Interviewer: The target is a peptidase C39-like domain-containing protein from Helcococcus. Its sequence is: MKIKKILYGDNDYGFFTDINNKEIKKINTADIKYYSWLTIGRFNNANNHCAATTSTNLDIFFTKLNYLSDNDIFDEHHDLIGNGPVLWFANKTKKILKNKHIKLKNKTHFFNKINHIKENIDKGNISTLLLSEALFNWHWVICVGYVEMTNNETILIIVDNWHNTTRYYRPNIGSRFISTTSYFVA

The starting design, a 67-residue minibinder, is: MAEKVIEEILEGFKGDKKELRKYLEKAAKAKSKEELKKIGKEMKEKLDLDDSEPAPIFITTLILFYN

The two are predicted to dock like this:
């Protein structure tokens, strides 16, 4: 099988922060709190924990958690999910939240299904994205919003697990857009 | 690399692991995008899988990166 790696910008995944405000037609975000997002470097024994970090941020988003520390929540997710990106992410995240009496359902769409992301954001919800800059180098991120540009391009606003502020992502630029997953309280 | 990912998928799978292994190994050796799409469709129908499950994600990733 022949593989082509896609690289853009200043990092391997093509995420960026500089956007021309004059070219923005619309911007919308989910109903998120004004907290810094948790990052891989925030946790003890931090290694490549992108899936566990993303799962922790989902937990905090849905549970509005007040009874555990950030490290205790992360340890719970890390113990089940492990290091690095993991394919069983959705099932493992739902299992953890079910133990907290929050029953989630999820819906996954392959490829660049931007309309589903926009609809979920417009309802105040977040989605997870599975990205990859090379074969099997999966990276889970959270989509918290979108920007519609004057040229009708949609740029996604993401939490990338490496920075405590959001980044912009152009679908399939720098990283291939594998899937989007929306989570719903049942 | 593919073998490691296949073993990870199988470890968590609660259905017929023997049947799933056959599809994943066939996909890893596929010679065209059309073959990958056919394998994916047959796998999802035979094993009643949805797109959030690792095996469809594995095959979709292969399709997307196939040169």

Where do they meet?

Designer: At a largely hydrophobic target surface that includes Leu87, Trp88, Phe110, Phe111, Phe136 and Trp138. The binder covers it with its first and fourth helices and nearby loops. All structures and binding outcomes here come from prediction, not measurement.

Interviewer: Is Pro54→Ile, early in the binder's fourth helix, a favourable edit?

Designer: No, it is predicted to be strongly unfavourable. Proline rests against target Leu87 and Trp88, while the variant has no reliable pose. Isoleucine is hydrophobic too, so the ring's shape or backbone restraint may matter.

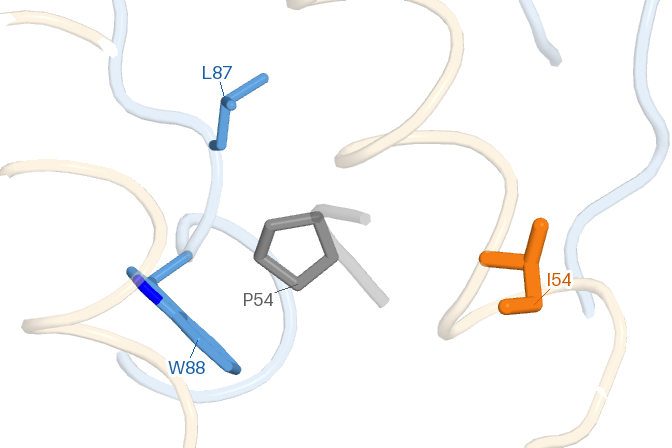
Pro54→Ile beside target Leu87 and Trp88, with the old side chain gray, the new one orange and target residues blue. Here and below, any dashes link polar atoms that lie close in one sampled model; some don't hold up in repeat predictions, and the text doesn't count them.

Interviewer: How does Ser52→Asn rank against the parent, the best design so far?

Designer: Above it in predicted binding, so it becomes the parent. This loop serine only grazes target Asn106 and Thr108, whereas asparagine's longer amide hydrogen-bonds to both. That apparently outweighs binder Thr60 and Leu64 losing contact with target Phe111.

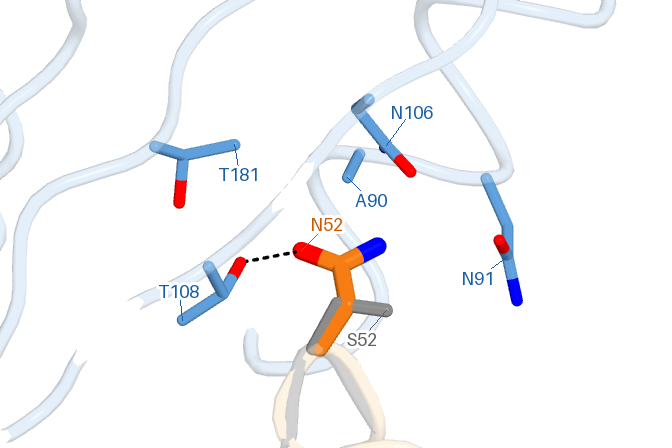
Ser52→Asn with target Asn91, Asn106 and Thr108.

Interviewer: In what direction, if any, does Ala28→Val move binding?

Designer: Sharply downward, in the prediction. Ala28, in the second helix, has no steady target contact, yet the variant cannot be placed confidently. Contacts don't explain this; perhaps branched valine disturbs the binder's fold.

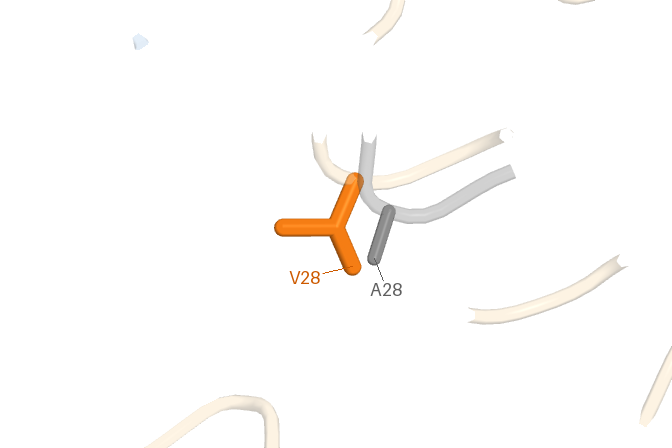
Ala28→Val, with no target residue close enough to draw.

Interviewer: Does Val5→Ala, in the first helix, favour binding?

Designer: No, predicted binding is far worse. Valine lies against target Phe136 and Trp138, and with alanine no dependable pose emerges. A lone methyl is probably too small to meet those rings.

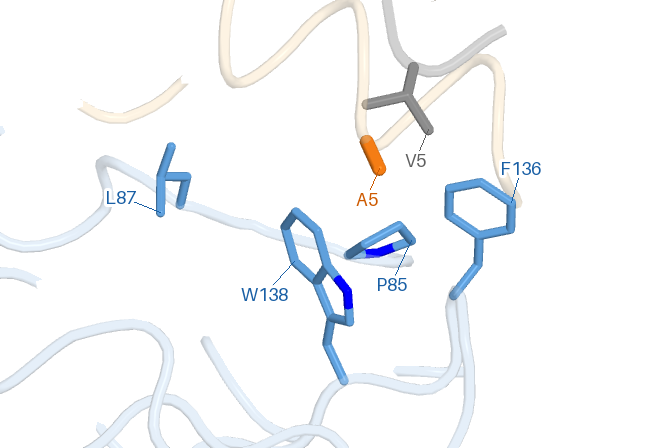
Val5→Ala with target Leu87, Phe136 and Trp138.

Interviewer: Where does the loop edit Asp51→Glu rank?

Designer: Above the parent, as modelled, and it is carried forward. Aspartate touches target Thr108 and Phe110. Glutamate, one methylene longer, instead makes a salt bridge with target Lys94 and a backbone hydrogen bond with Asn91, plausibly a better setting for its charge. Binder Glu8 gains a backbone hydrogen bond with target Trp88. Binder Asn52 now leans on that tryptophan, and Glu53 replaces it in bonding to target Asn106.

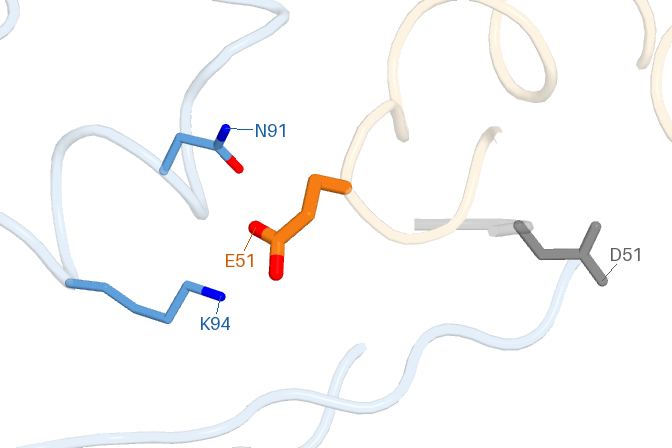
Asp51→Glu with target Asn91 and Lys94.

Interviewer: Which way does Thr60→Val, in the fourth helix, move binding?

Designer: Far downward, by prediction. Threonine contacts target Phe110, Phe111 and Ile178; valine keeps only the phenylalanines. The pose shifts, and the first helix loses contacts. The two side chains are similar in size, so the hydroxyl may matter.

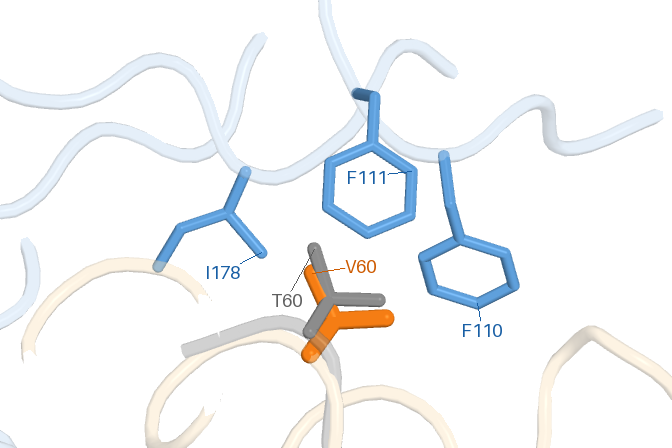
Thr60→Val with target Phe110, Phe111 and Ile178.

Interviewer: Is Ala2→Val, at the start of the first helix, favourable?

Designer: No, it is modelled as much worse. Either residue touches target Phe136, but binder Glu8 loses its bond with target Trp88, and binder Ile9 leaves target Leu87. The added bulk may nudge the helix aside.

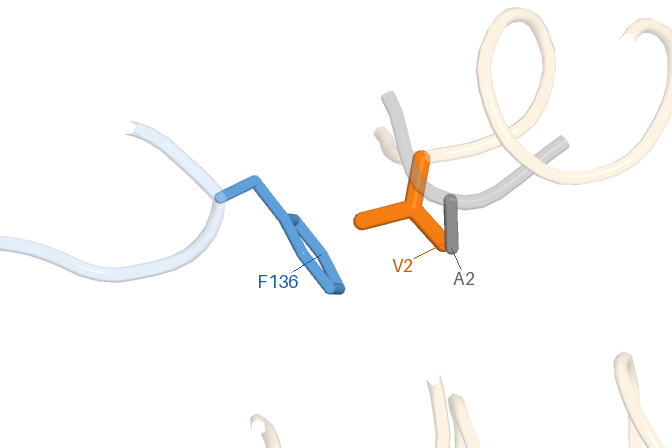
Ala2→Val beside target Phe136.

Interviewer: How does Phe13→Tyr compare with the parent?

Designer: About level in predicted binding, so the parent stays. Both rings merely brush target Trp88 from a loop, and the added hydroxyl seems to contribute little.

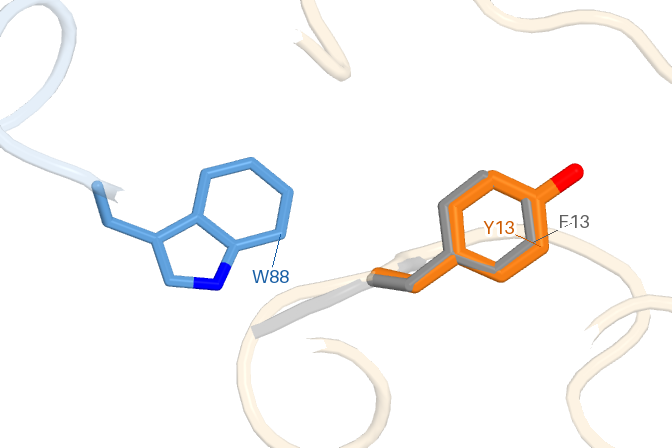
Phe13→Tyr beside target Trp88.

Interviewer: Where does Asn52→Leu take binding?

Designer: Steeply down, the prediction says. Asparagine rests on target Trp88 in this parent, while the leucine variant has no trustworthy pose. Their sizes are similar, which suggests that this loop position needs polarity.

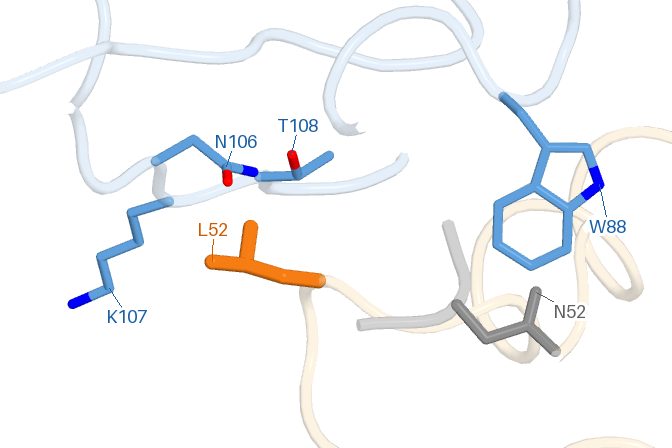
Asn52→Leu with target Trp88, Asn106 and Thr108.

Interviewer: Would Thr60→Trp be a favourable change?

Designer: No, expected binding falls a long way. Tryptophan keeps target Phe110 and Phe111 but loses Ile178, and the binder's loop loses contacts with target Asn91 and Trp88. Binder Leu62 gains target Leu135, but the indole may be too bulky to seat well.

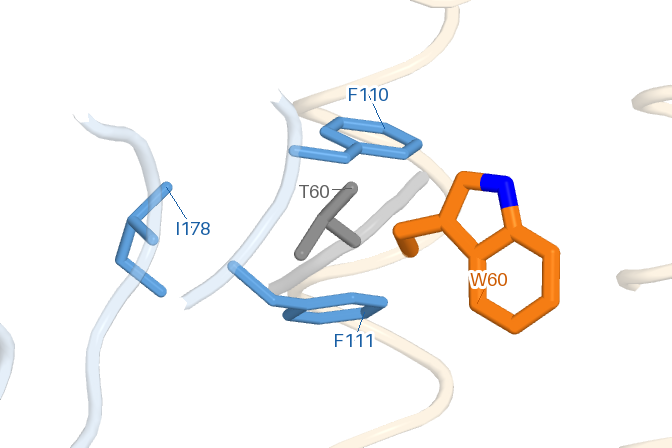
Thr60→Trp with target Phe110, Phe111 and Ile178.

Interviewer: And how does Thr60→Lys rank?

Designer: Far below the parent in the prediction, with no convincing pose. Lysine would bring a long, charged chain to the hydrophobic patch where threonine sits, probably at a cost in lost hydration.

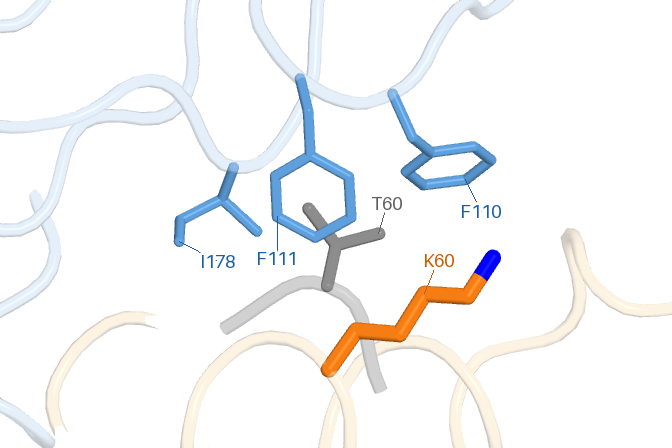
Thr60→Lys with target Phe110, Phe111 and Ile178.

Interviewer: Does Pro54→Val move binding either way?

Designer: Strongly downward, as computed. Proline's fit against target Leu87 and Trp88 gives way to an uncertain pose. Valine is smaller than isoleucine, so excess size alone seems an unlikely explanation.

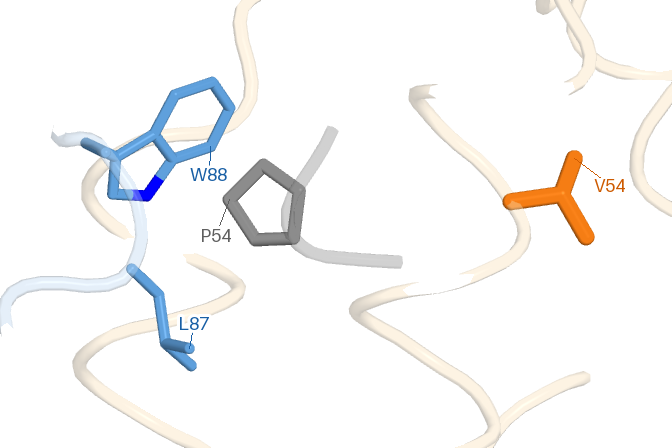
Pro54→Val with target Leu87 and Trp88.

Interviewer: Is Phe58→Met, in the fourth helix, helpful?

Designer: No, it is predicted to be very harmful. Phenylalanine meets target Phe136, and the methionine variant cannot be positioned reliably. A flexible chain may be a poor substitute for packing between aromatic rings.

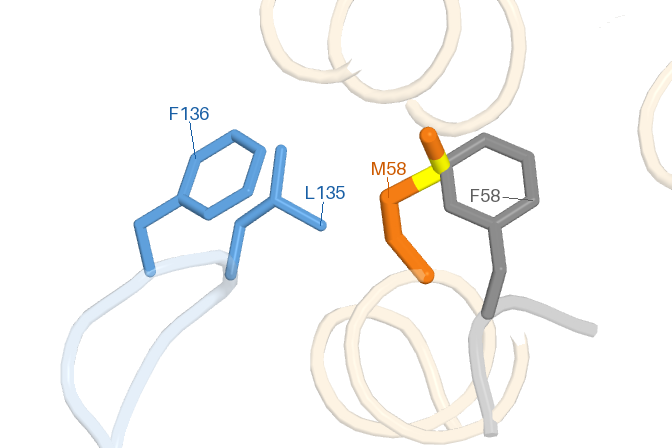
Phe58→Met with target Leu135 and Phe136.

Interviewer: Where does Glu53→Phe stand against the parent?

Designer: Far below it in modelled binding. At the start of the fourth helix, glutamate hydrogen-bonds to target Asn106 and Thr108. Phenylalanine's ring cannot, and lies against target Trp88 instead. The pose shifts, and binder Glu8 and Glu51 lose hydrogen bonds too.

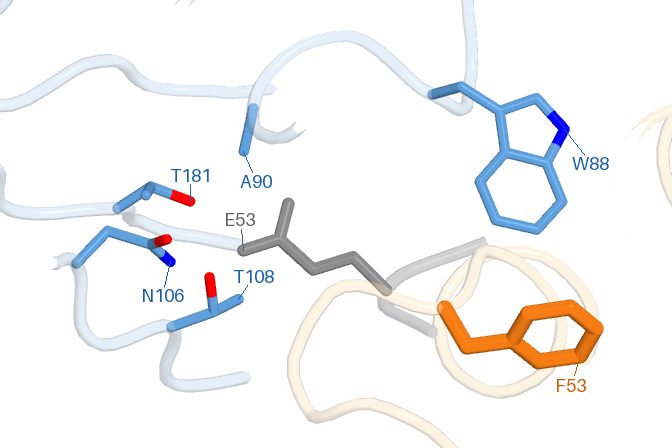
Glu53→Phe with target Trp88, Asn106 and Thr108.

Interviewer: In what direction does Thr61→Phe send binding?

Designer: Sharply downward, by prediction. This fourth-helix threonine nestles against target Phe136 and Trp138 and hydrogen-bonds to the latter. The variant lacks a credible pose, probably because phenylalanine removes the hydroxyl and crowds those rings.

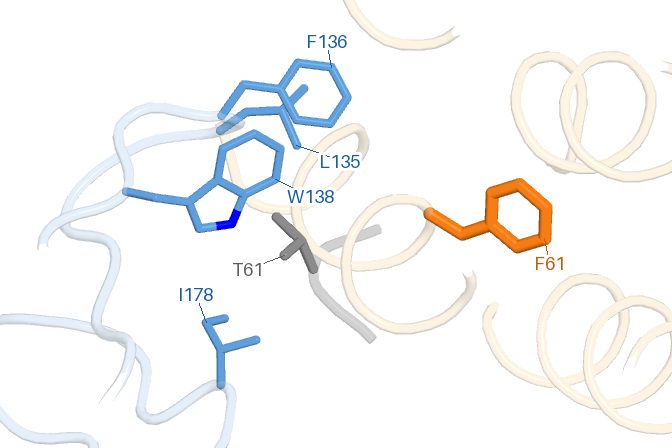
Thr61→Phe with target Phe136, Trp138 and Ile178.

Interviewer: Is Pro54→Leu favourable?

Designer: No, it is computed to be far worse, with no reliable pose to replace proline's contacts with target Leu87 and Trp88. Leucine suits helices better than isoleucine or valine, so the common problem is probably losing proline's ring.

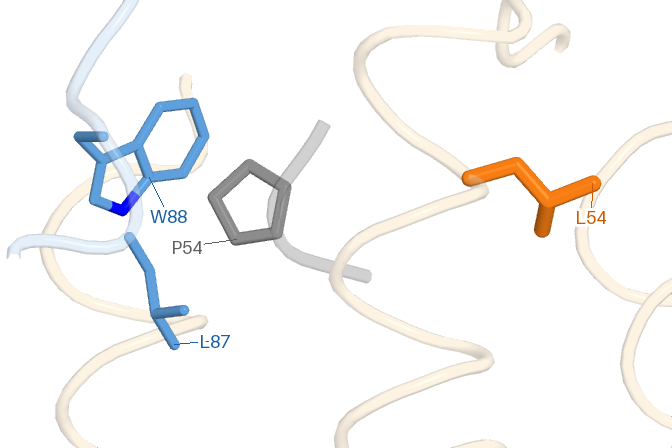
Pro54→Leu with target Leu87 and Trp88.

Interviewer: How should Pro56→Val, in the same helix, be ranked?

Designer: Far below the parent, as predicted. Both residues touch target Phe110, but the pose shifts. The binder's loop gives up contacts with target Asn91 and Trp88 for Phe110 and Thr108. Proline may help orient the helix and loop together.

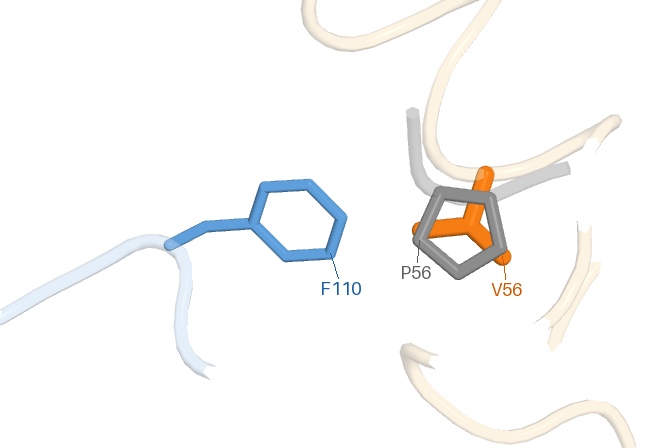
Pro56→Val beside target Phe110.

Interviewer: Which way, if any, does Ile9→Leu move binding?

Designer: Downward, in the model. Both first-helix side chains contact target Leu87, but farther off, binder Glu51 and Glu53 lose their bonds to target Asn91 and Asn106 as the loop finds other partners. The different branching may alter how the binder sits.

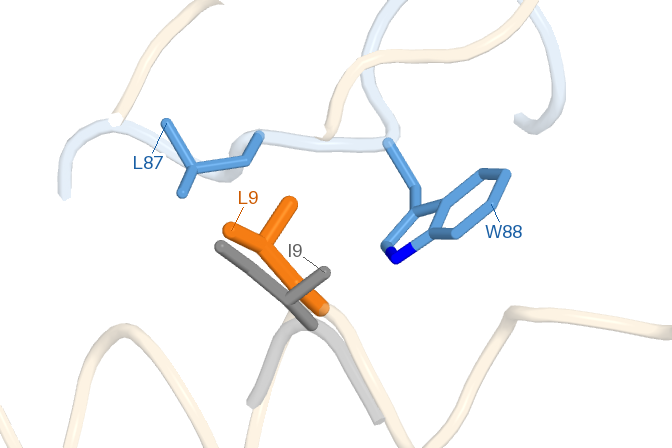
Ile9→Leu with target Leu87 and Trp88.

Interviewer: Which design is best overall?

Designer: The one carrying Ser52→Asn + Asp51→Glu. It is predicted to bind far better than the start, with a confidently modelled interface. Its sequence is: MAEKVIEEILEGFKGDKKELRKYLEKAAKAKSKEELKKIGKEMKEKLDLDENEPAPIFITTLILFYN

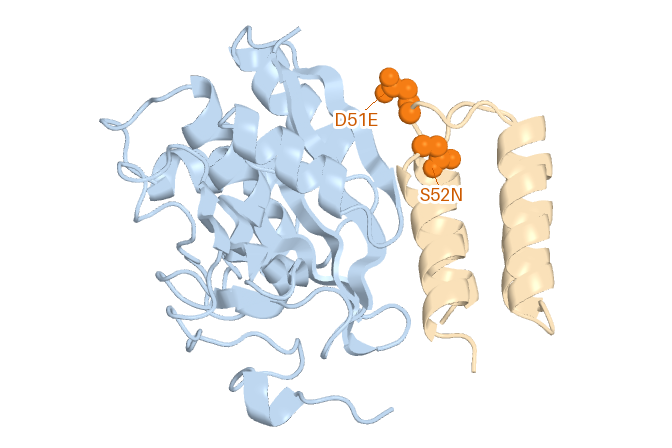
The whole final complex, with the target pale blue, the binder pale orange and the side chains of binder Glu51 and Asn52 as orange spheres.

Interviewer: What does this target want from a binder?

Designer: The predictions favour a closely fitted hydrophobic face with a polar edge. Binder Val5 and aromatic Phe58 cover target Phe136, while binder Ile9 and Pro54 meet target Leu87, and binder Pro56 meets target Phe110. Small, hydroxyl-bearing threonines suit positions 60 and 61. Binder Ile57, Leu64 and Phe65 also pack widely, though no variant tests them.

At the edge, they favour binder Glu51 reaching target Lys94, asparagine at 52, and binder Glu53 bonding to target Asn106 and Thr108. They disfavour replacing either proline, making positions 52 or 53 hydrophobic, shrinking Val5, or adding bulk at 2, 28, 60 or 61. Even close substitutes, such as valine for Thr60 or leucine for Ile9, lower predicted binding.